An exposed leucine, set on a helix beside a tyrosine and just ahead of several lysines, marks the site considered here on coiled-coil-helix-coiled-coil-helix domain-containing protein 7 from Sauria. The binder is a nanobody of 116 residues.

Target sequence: MTLHRGVIFKVPPQTNIFMPRKLQRLRDHDINPCLVEADASSKCMDKNNYNRDACTLYFLKYKSCKKFWNGIVMQRRKDGIKPDMPTAEEREKILASIGRIPY

Starting nanobody: EVQLVESGGGLVQPGRSLTLSCAASGFPYNFPPLGWYRQAPGKQRELVAAIDPESTIYADSVKGRFTISRDNAKNSIYLQMNSLRPEDTALYYCAALDNPTNTPYWGQGTQVTVSS

Predicted structure:
């Protein structure tokens, strides 16, 4: 499993110099479990003329999301489970087993 | 239907304390990030405090005087306001982000007036 550098099993080639994360953007959902939260934060900043205080709740949610999934990654590393970052399908199952969104 | 209902505002003298409450309803499965904002006449709405399961954030102007807290069983947050100053006079709003949509919700506000 290939979560490093934002690639997965069937990854388009990395082809850009100016935007080294182009492949990662195409596959951001698989490597960034908090893409929805990140997008919500960005939309809030755009709508509010980049007033950070207006968007604090969005930043908190993004931060909590990252902390939760990092905790999962750390536990999976300890347990020898690959991939370290669960796939999108695995993440859905993990959230379903909890019965709520913990972030 | 999501609703946020603030209460606990009022007129108090400088140096006194007041506790605001915000009751949230209509969030079916979890208690999202919540916060208190305030708006004084002629000013922009500003953050006061925010809370999620892992952390709290305070505006610099209220650090050490205000405490935000959360009761997940009652779907409520509170703002304990100590050492109140005239500059704290404002309409205080509760705000939340819904899961999973990240839809923002605002209460109607509760007035806090700090005056001699």
């Amino acid at each position: 499993m290939t979560l490093h550098r934002g690639v997965i099993f069937k990854v388009p080639p990395q082809t850009n110099i100016f935007m080294p994360r182009k492949l990662q953007r195409l596959r951001d959902h698989d490597i960034n479990p908090c893409l929805v939260e990140a997008d919500a934060s960005s939309k809030c900043m755009d709508k509010n003329n980049y007033n950070r205080d207006a968007c604090t709740l969005y930043f908190l949610k993004y931060k909590s999301c990252k902390k939760f999934w990092n905790g999962i990654v750390m536990q999976r590393r300890k347990d020898g489970i690959k991939p370290d970052m669960p796939t999108a399908e695995e993440r859905e199952k993990i959230l379903a087993s909890i019965g709520r969104i913990p972030y | 239907e999501v609703q946020l209902v603030e209460s606990g505002g009022g007129l108090v003298q400088p140096g006194r304390s007041l506790t605001l409450s915000c009751a949230a309803s209509g969030f079916p499965y979890n208690f999202p990030p919540l916060g208190w904002y305030r708006q004084a006449p002629g000013k922009q709405r500003e953050l006061v405090a925010a809370i999620d399961p892992e952390s709290t954030i305070y505006a610099d102007s209220v650090k050490g005087r205000f405490t935000i807290s959360r009761d997940n069983a009652k779907n409520s947050i509170y703002l304990q306001m100590n050492s109140l100053r005239p500059e704290d006079t404002a309409l205080y709003y509760c705000a939340a982000l819904d899961n999973p949509t990240n839809t923002p919700y605002w209460g109607q506000g509760t007035q806090v007036t700090v005056s001699s």

Every structure and outcome here is computed, and none is measured at the bench. Numbering runs sequentially along each chain, with no antibody scheme. Each mutant is made from, and compared with, the incumbent, the best design so far.

The nanobody's Gly35, in CDR1, only grazes that exposed leucine, target Leu57. What does p.Gly35Tyr do?

Prediction: Computed binding goes down sharply, and the mutant has no reliable bound pose. Glycine has no side chain, so a likely explanation is that the interface leaves too little room here for an aromatic ring.

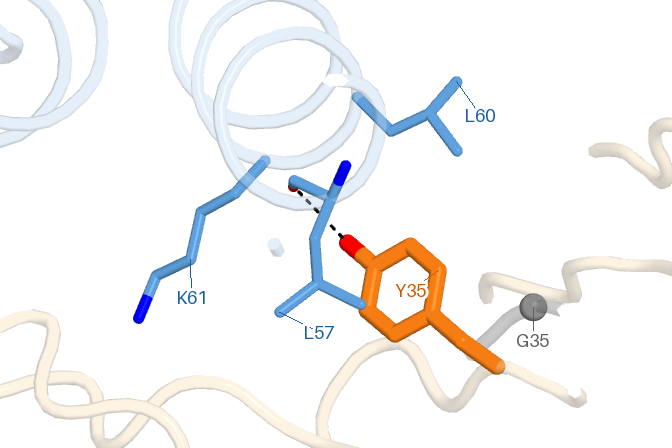
The site of p.Gly35Tyr, with the old residue in gray, the new side chain in orange, and target Leu57, Leu60 and Lys61 in blue. Throughout, dashed lines are the polar contacts of just the one model drawn; the text counts only contacts that most of the models share.

In CDR2, Glu54 lies against target Lys67 and forms a salt bridge with it. What happens when p.Glu54Gln removes the charge?

Prediction: The mutation is predicted to be neutral and is not kept. Gln54 gives up the salt bridge but rests on target Ser64, hydrogen-bonds to the backbone of target Pro102, and bonds to Lys67 through its own backbone. These contacts may offset the loss.

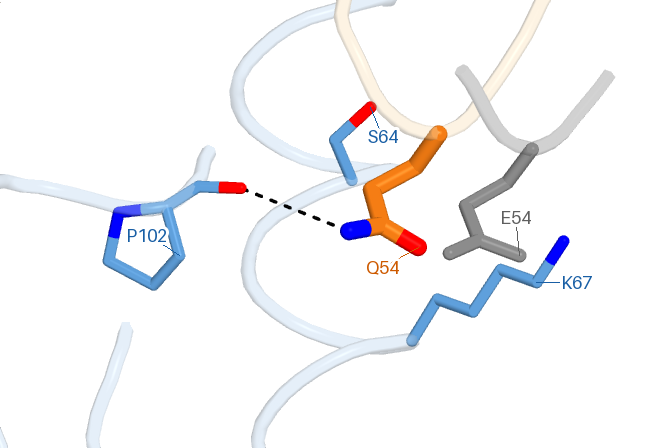
The mutation p.Glu54Gln beside target Ser64, Lys67 and Pro102.

How does p.Glu54Thr fare, replacing the same partner of target Lys67 with a short, branched, uncharged residue?

Prediction: Computed binding is about the same, so the incumbent stays. Thr54 still touches Lys67, and the backbone of the nanobody's Asn102 gains a hydrogen bond to target Tyr58. The salt bridge again appears dispensable.

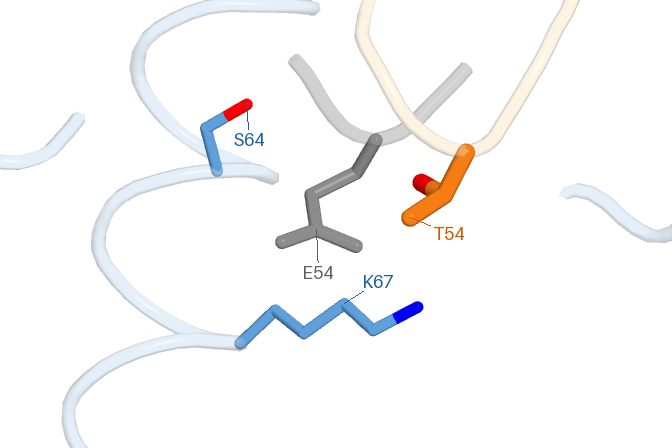
The mutation p.Glu54Thr with target Ser64 and Lys67.

Ile51 of CDR2 makes only glancing contact with target Leu60. Does moving its side-chain branch, through p.Ile51Leu, matter?

Prediction: The mutant is neither a better nor a poorer predicted binder, and it is set aside. Leu51 is just as peripheral, although framework Tyr37 gains contact with target Leu57. The two similar hydrophobic residues probably do the same job.

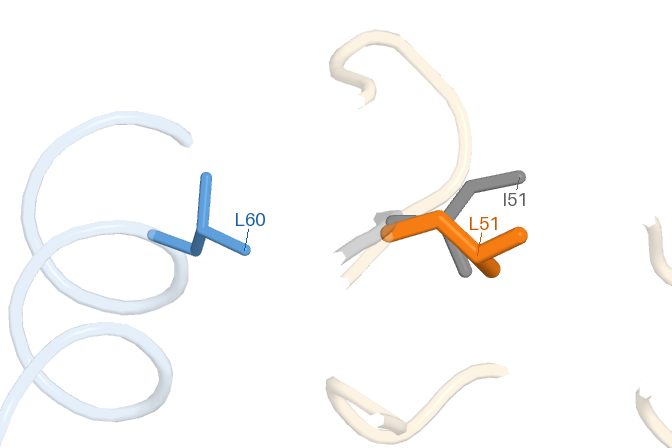
The mutation p.Ile51Leu near target Leu60.

Ala96, in CDR3, just brushes target Leu57. What follows from enlarging it with p.Ala96Ile?

Prediction: Predicted binding is far weaker, with no dependable placement of the nanobody. Isoleucine could suit a leucine neighbor chemically, but its branched bulk probably crowds either the interface or the base of CDR3.

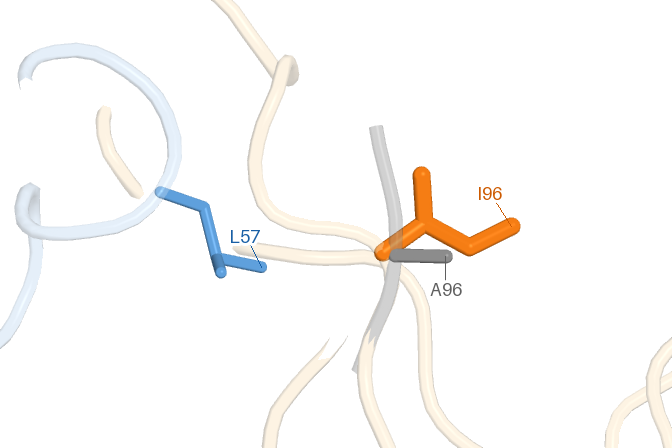
The p.Ala96Ile mutant laid onto the earlier design's pose, with target Leu57.

Next along CDR3, Leu97 nestles against target Leu57 and Tyr58. What is the effect of p.Leu97Asp?

Prediction: This mutation is predicted to be severely deleterious. No convincing complex emerges, so new contacts cannot be read. Aspartate presumably removes hydrophobic packing and puts a charge where shedding its water would be costly.

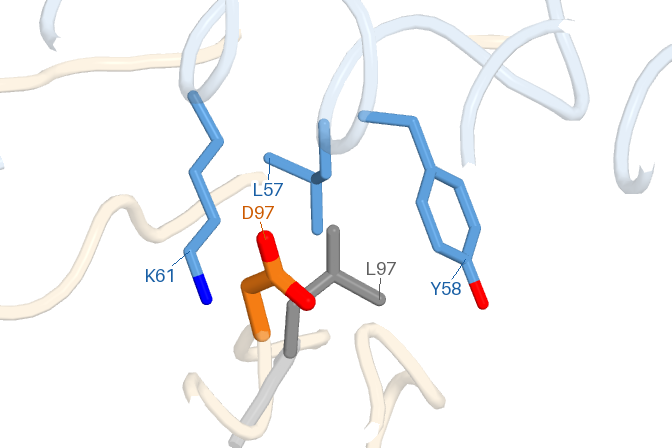
The mutation p.Leu97Asp with target Leu57, Tyr58 and Lys61.

The nanobody's Glu54 still leans on target Lys67 and pairs with its charge. What if p.Glu54Asp shortens it by one methylene group?

Prediction: Computed binding goes up, and this mutant becomes the incumbent. Asp54 keeps the salt bridge without the accompanying packing. A shorter side chain may lose less freedom on binding, but the contacts alone do not explain the gain.

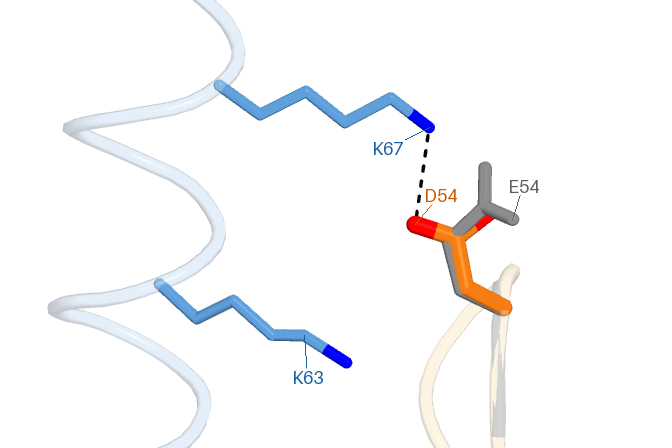
The mutation p.Glu54Asp, with the old binder laid onto the new pose, beside target Lys63 and Lys67.

In this incumbent, Asp52 of CDR2 touches target Leu60 and forms a salt bridge with target Lys63. How does p.Asp52Trp compare?

Prediction: The mutant is a poorer predicted binder. Trp52 hydrogen-bonds to target Ser64 and lies against both Ser64 and target Tyr103, but its former partners are lost. The new contacts apparently cannot replace the fit of a small acidic residue.

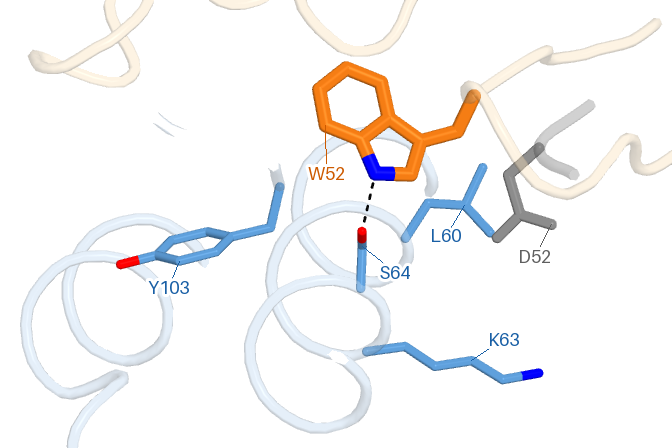
The mutation p.Asp52Trp among target Leu60, Lys63, Ser64 and Tyr103.

Leu34 of CDR1 scarcely reaches target Leu57. What comes of introducing a charge with p.Leu34Asp?

Prediction: The change is predicted to impair binding. Asp34 contacts Leu57 and forms a salt bridge with target Lys61, yet the nanobody's Pro33 loses its packing on that lysine and its Asn99 loses a hydrogen bond to it. Framework Leu47 also parts from target Asp53. Position 34 usually faces a nanobody's core, so a charge there may distort the neighboring interface.

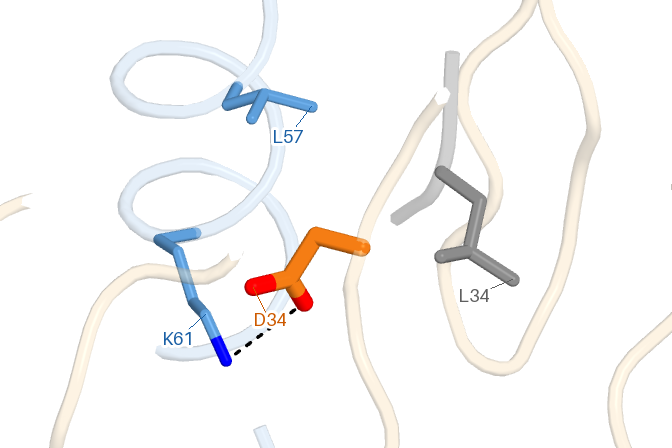
The mutation p.Leu34Asp with target Leu57 and Lys61.

Pro33, also in CDR1, sits against target Leu60 and Lys61 in the incumbent. What does p.Pro33Val bring?

Prediction: Predicted binding is stronger, and Val33 is carried forward with Asp54. Valine keeps both contacts and adds target Leu57, while the nanobody's Pro32 now meets target Pro102 and Tyr103. The nanobody's Leu47 and Ile57 lose contact with target Asp53 and Thr56, respectively. Fuller hydrophobic coverage of the helix, perhaps helped by a freer backbone, seems to outweigh those losses.

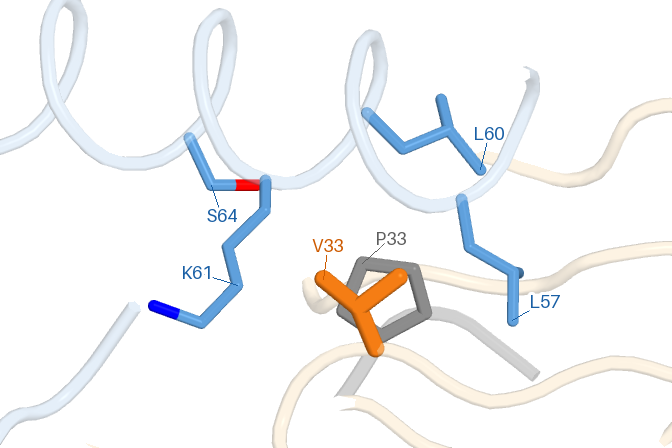
The mutation p.Pro33Val facing target Leu57, Leu60, Lys61 and Ser64.

Pro53 in CDR2 lightly touches target Ser64 and Pro102. What results from p.Pro53Gly?

Prediction: Computed binding goes down. Gly53 has no lasting target contact, the nanobody's Asp52 and Ser55 lose their polar links to target Lys63, and its Asp54 no longer rests on target Lys67. Gains elsewhere, including a hydrogen bond from Asp52 to Ser64, do not compensate. Proline probably holds the loop in a shape that positions its neighbors.

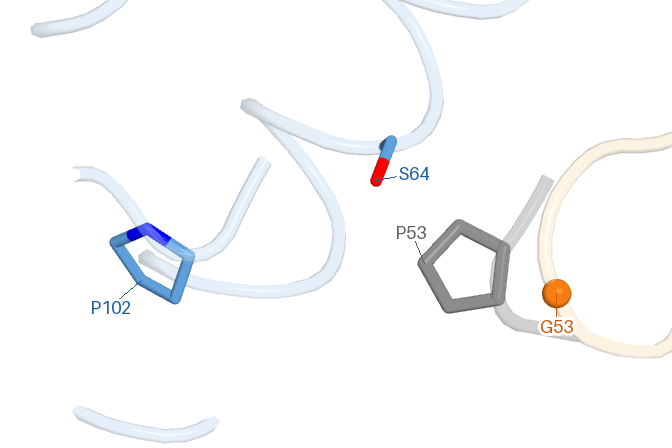
The mutation p.Pro53Gly near target Ser64 and Pro102.

The nanobody's Leu34 remains in marginal contact with target Leu57. How does p.Leu34Met turn out?

Prediction: It is predicted to be beneficial, and Met34 joins Val33 and Asp54 in the incumbent. Methionine also only skims Leu57, so the contacts offer no explanation. A flexible hydrophobic chain may settle into the nanobody's core better than leucine, without the penalty of aspartate's charge.

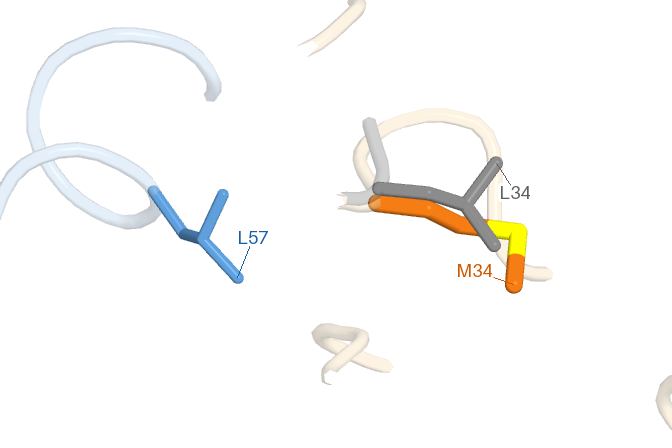
The mutation p.Leu34Met beside target Leu57.

Asn102 of CDR3 touches target Ala40 and Lys61 and hydrogen-bonds to the lysine. What happens with the nonpolar replacement p.Asn102Leu?

Prediction: Predicted binding is weaker. Leu102 contacts target Val36, Glu37 and Lys61, and its backbone bonds to target Tyr58. However, the hydrogen bond to Lys61 is gone, and framework Tyr37 comes away from target Leu57. The lysine seems to prefer a polar partner here.

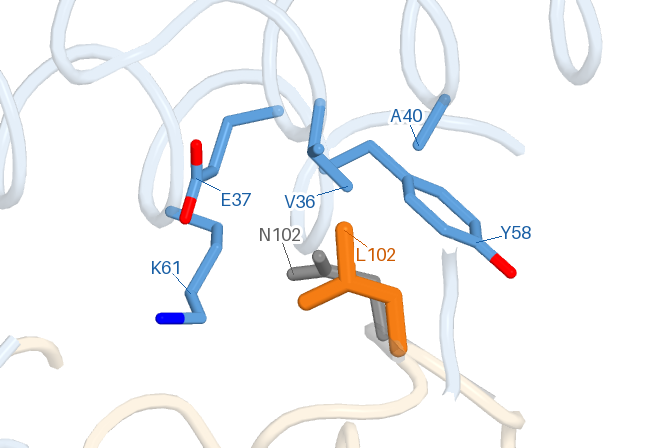
The mutation p.Asn102Leu with target Val36, Glu37, Ala40, Tyr58 and Lys61.

Ala50 of CDR2 lies just within reach of target Thr56, Leu57 and Leu60. What does adding a ring with p.Ala50Phe do?

Prediction: The mutant is a far poorer predicted binder and finds no trustworthy pose. As at nanobody positions 35 and 96, light contact probably reflects a tight space that only a small residue fits.

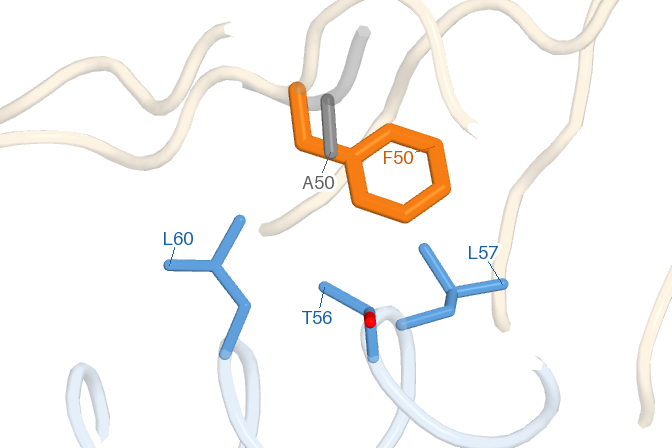
The mutation p.Ala50Phe with target Thr56, Leu57 and Leu60.

The incumbent retains Asn102, lying against target Ala40 and bonded to target Lys61. What is expected of p.Asn102Trp?

Prediction: It is predicted to impair binding greatly. Trp102 spreads over target Val36, Glu37, Ala40, Tyr58 and Lys61, with a backbone hydrogen bond to Tyr58, and the nanobody's Tyr29 reaches target Arg100. Yet the bond to Lys61 is lost, as are the bond from the nanobody's Asn30 to the backbone of target Ile101 and the contact of its Tyr37 with target Leu57. Tryptophan likely shares leucine's drawback, and its bulk may also shift the binder.

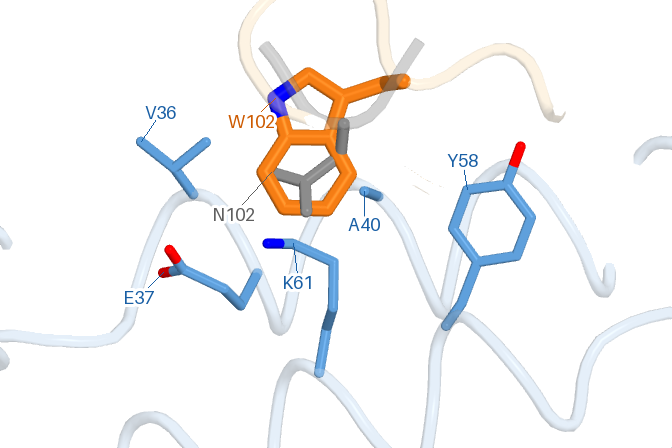
The mutation p.Asn102Trp among target Val36, Glu37, Ala40, Tyr58 and Lys61.

The nanobody's Asp54 now both rests on target Lys67 and forms a salt bridge with it. How does p.Asp54Tyr change matters?

Prediction: Computed binding holds roughly level, and Asp54 stays. Tyr54 lies along target Ser64 and Lys67, while the nanobody's Asp52 gains a hydrogen bond to Ser64. Packing may stand in for charge pairing at this tolerant position.

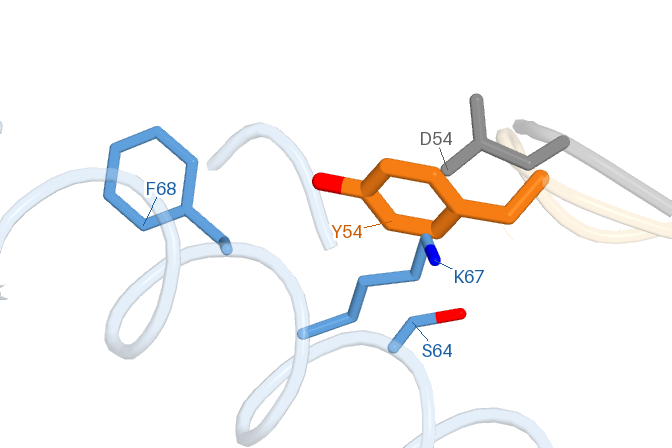
The mutation p.Asp54Tyr with target Ser64, Lys67 and Phe68.

Ser55 in CDR2 hydrogen-bonds to target Lys63. What if p.Ser55Gly removes its side chain?

Prediction: The mutation is predicted to be neutral, leaving the incumbent in place. Gly55 makes no persistent contact with the target. The serine's bond probably adds little, since water can satisfy an exposed lysine too.

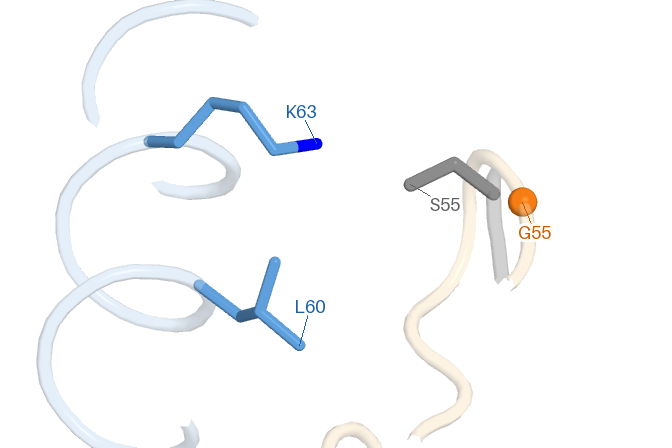
The mutation p.Ser55Gly near target Leu60 and Lys63.

The best design overall carries p.Pro33Val, p.Leu34Met and p.Glu54Asp. Its predicted binding is far stronger than that of the starting nanobody, and its interface is modelled with confidence.

Final nanobody: EVQLVESGGGLVQPGRSLTLSCAASGFPYNFPVMGWYRQAPGKQRELVAAIDPDSTIYADSVKGRFTISRDNAKNSIYLQMNSLRPEDTALYYCAALDNPTNTPYWGQGTQVTVSS

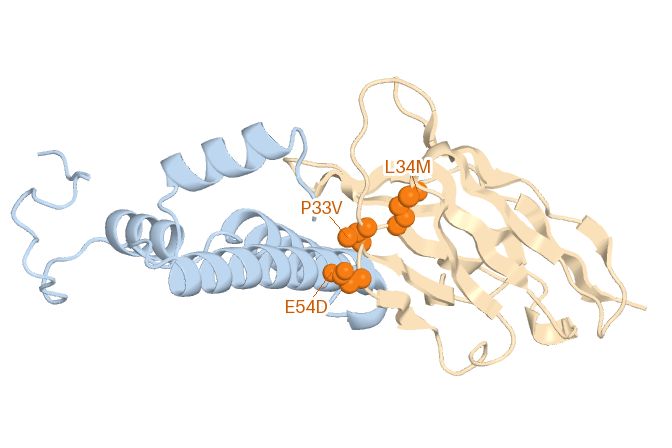
The final complex, with the target in pale blue, the binder in pale orange, and the side chains that differ from the start as orange spheres.

For this target, the predictions favor hydrophobic side chains of moderate size over the helical patch of Leu57, Tyr58 and Leu60. The binder's Val33 and Leu97 supply them, supported by its Tyr37 and Ile57. Around that patch they favor compact polar partners: binder Asn99 and Asn102 bond to target Lys61, while binder Asn30 and Asn99 bond to the backbone of the target's tail. In CDR2 they prefer Asp52 to tryptophan and Pro53 to glycine. Aspartate suits binder position 54, opposite target Lys67, though tyrosine does about as well, and methionine is the best residue tried at binder position 34.

The predictions disfavor bulk at binder positions 35, 50 and 96, aspartate at 34 or 97, and large nonpolar residues at 102. Extra contacts at one position are a poor guide to predicted binding when they displace the interactions around it.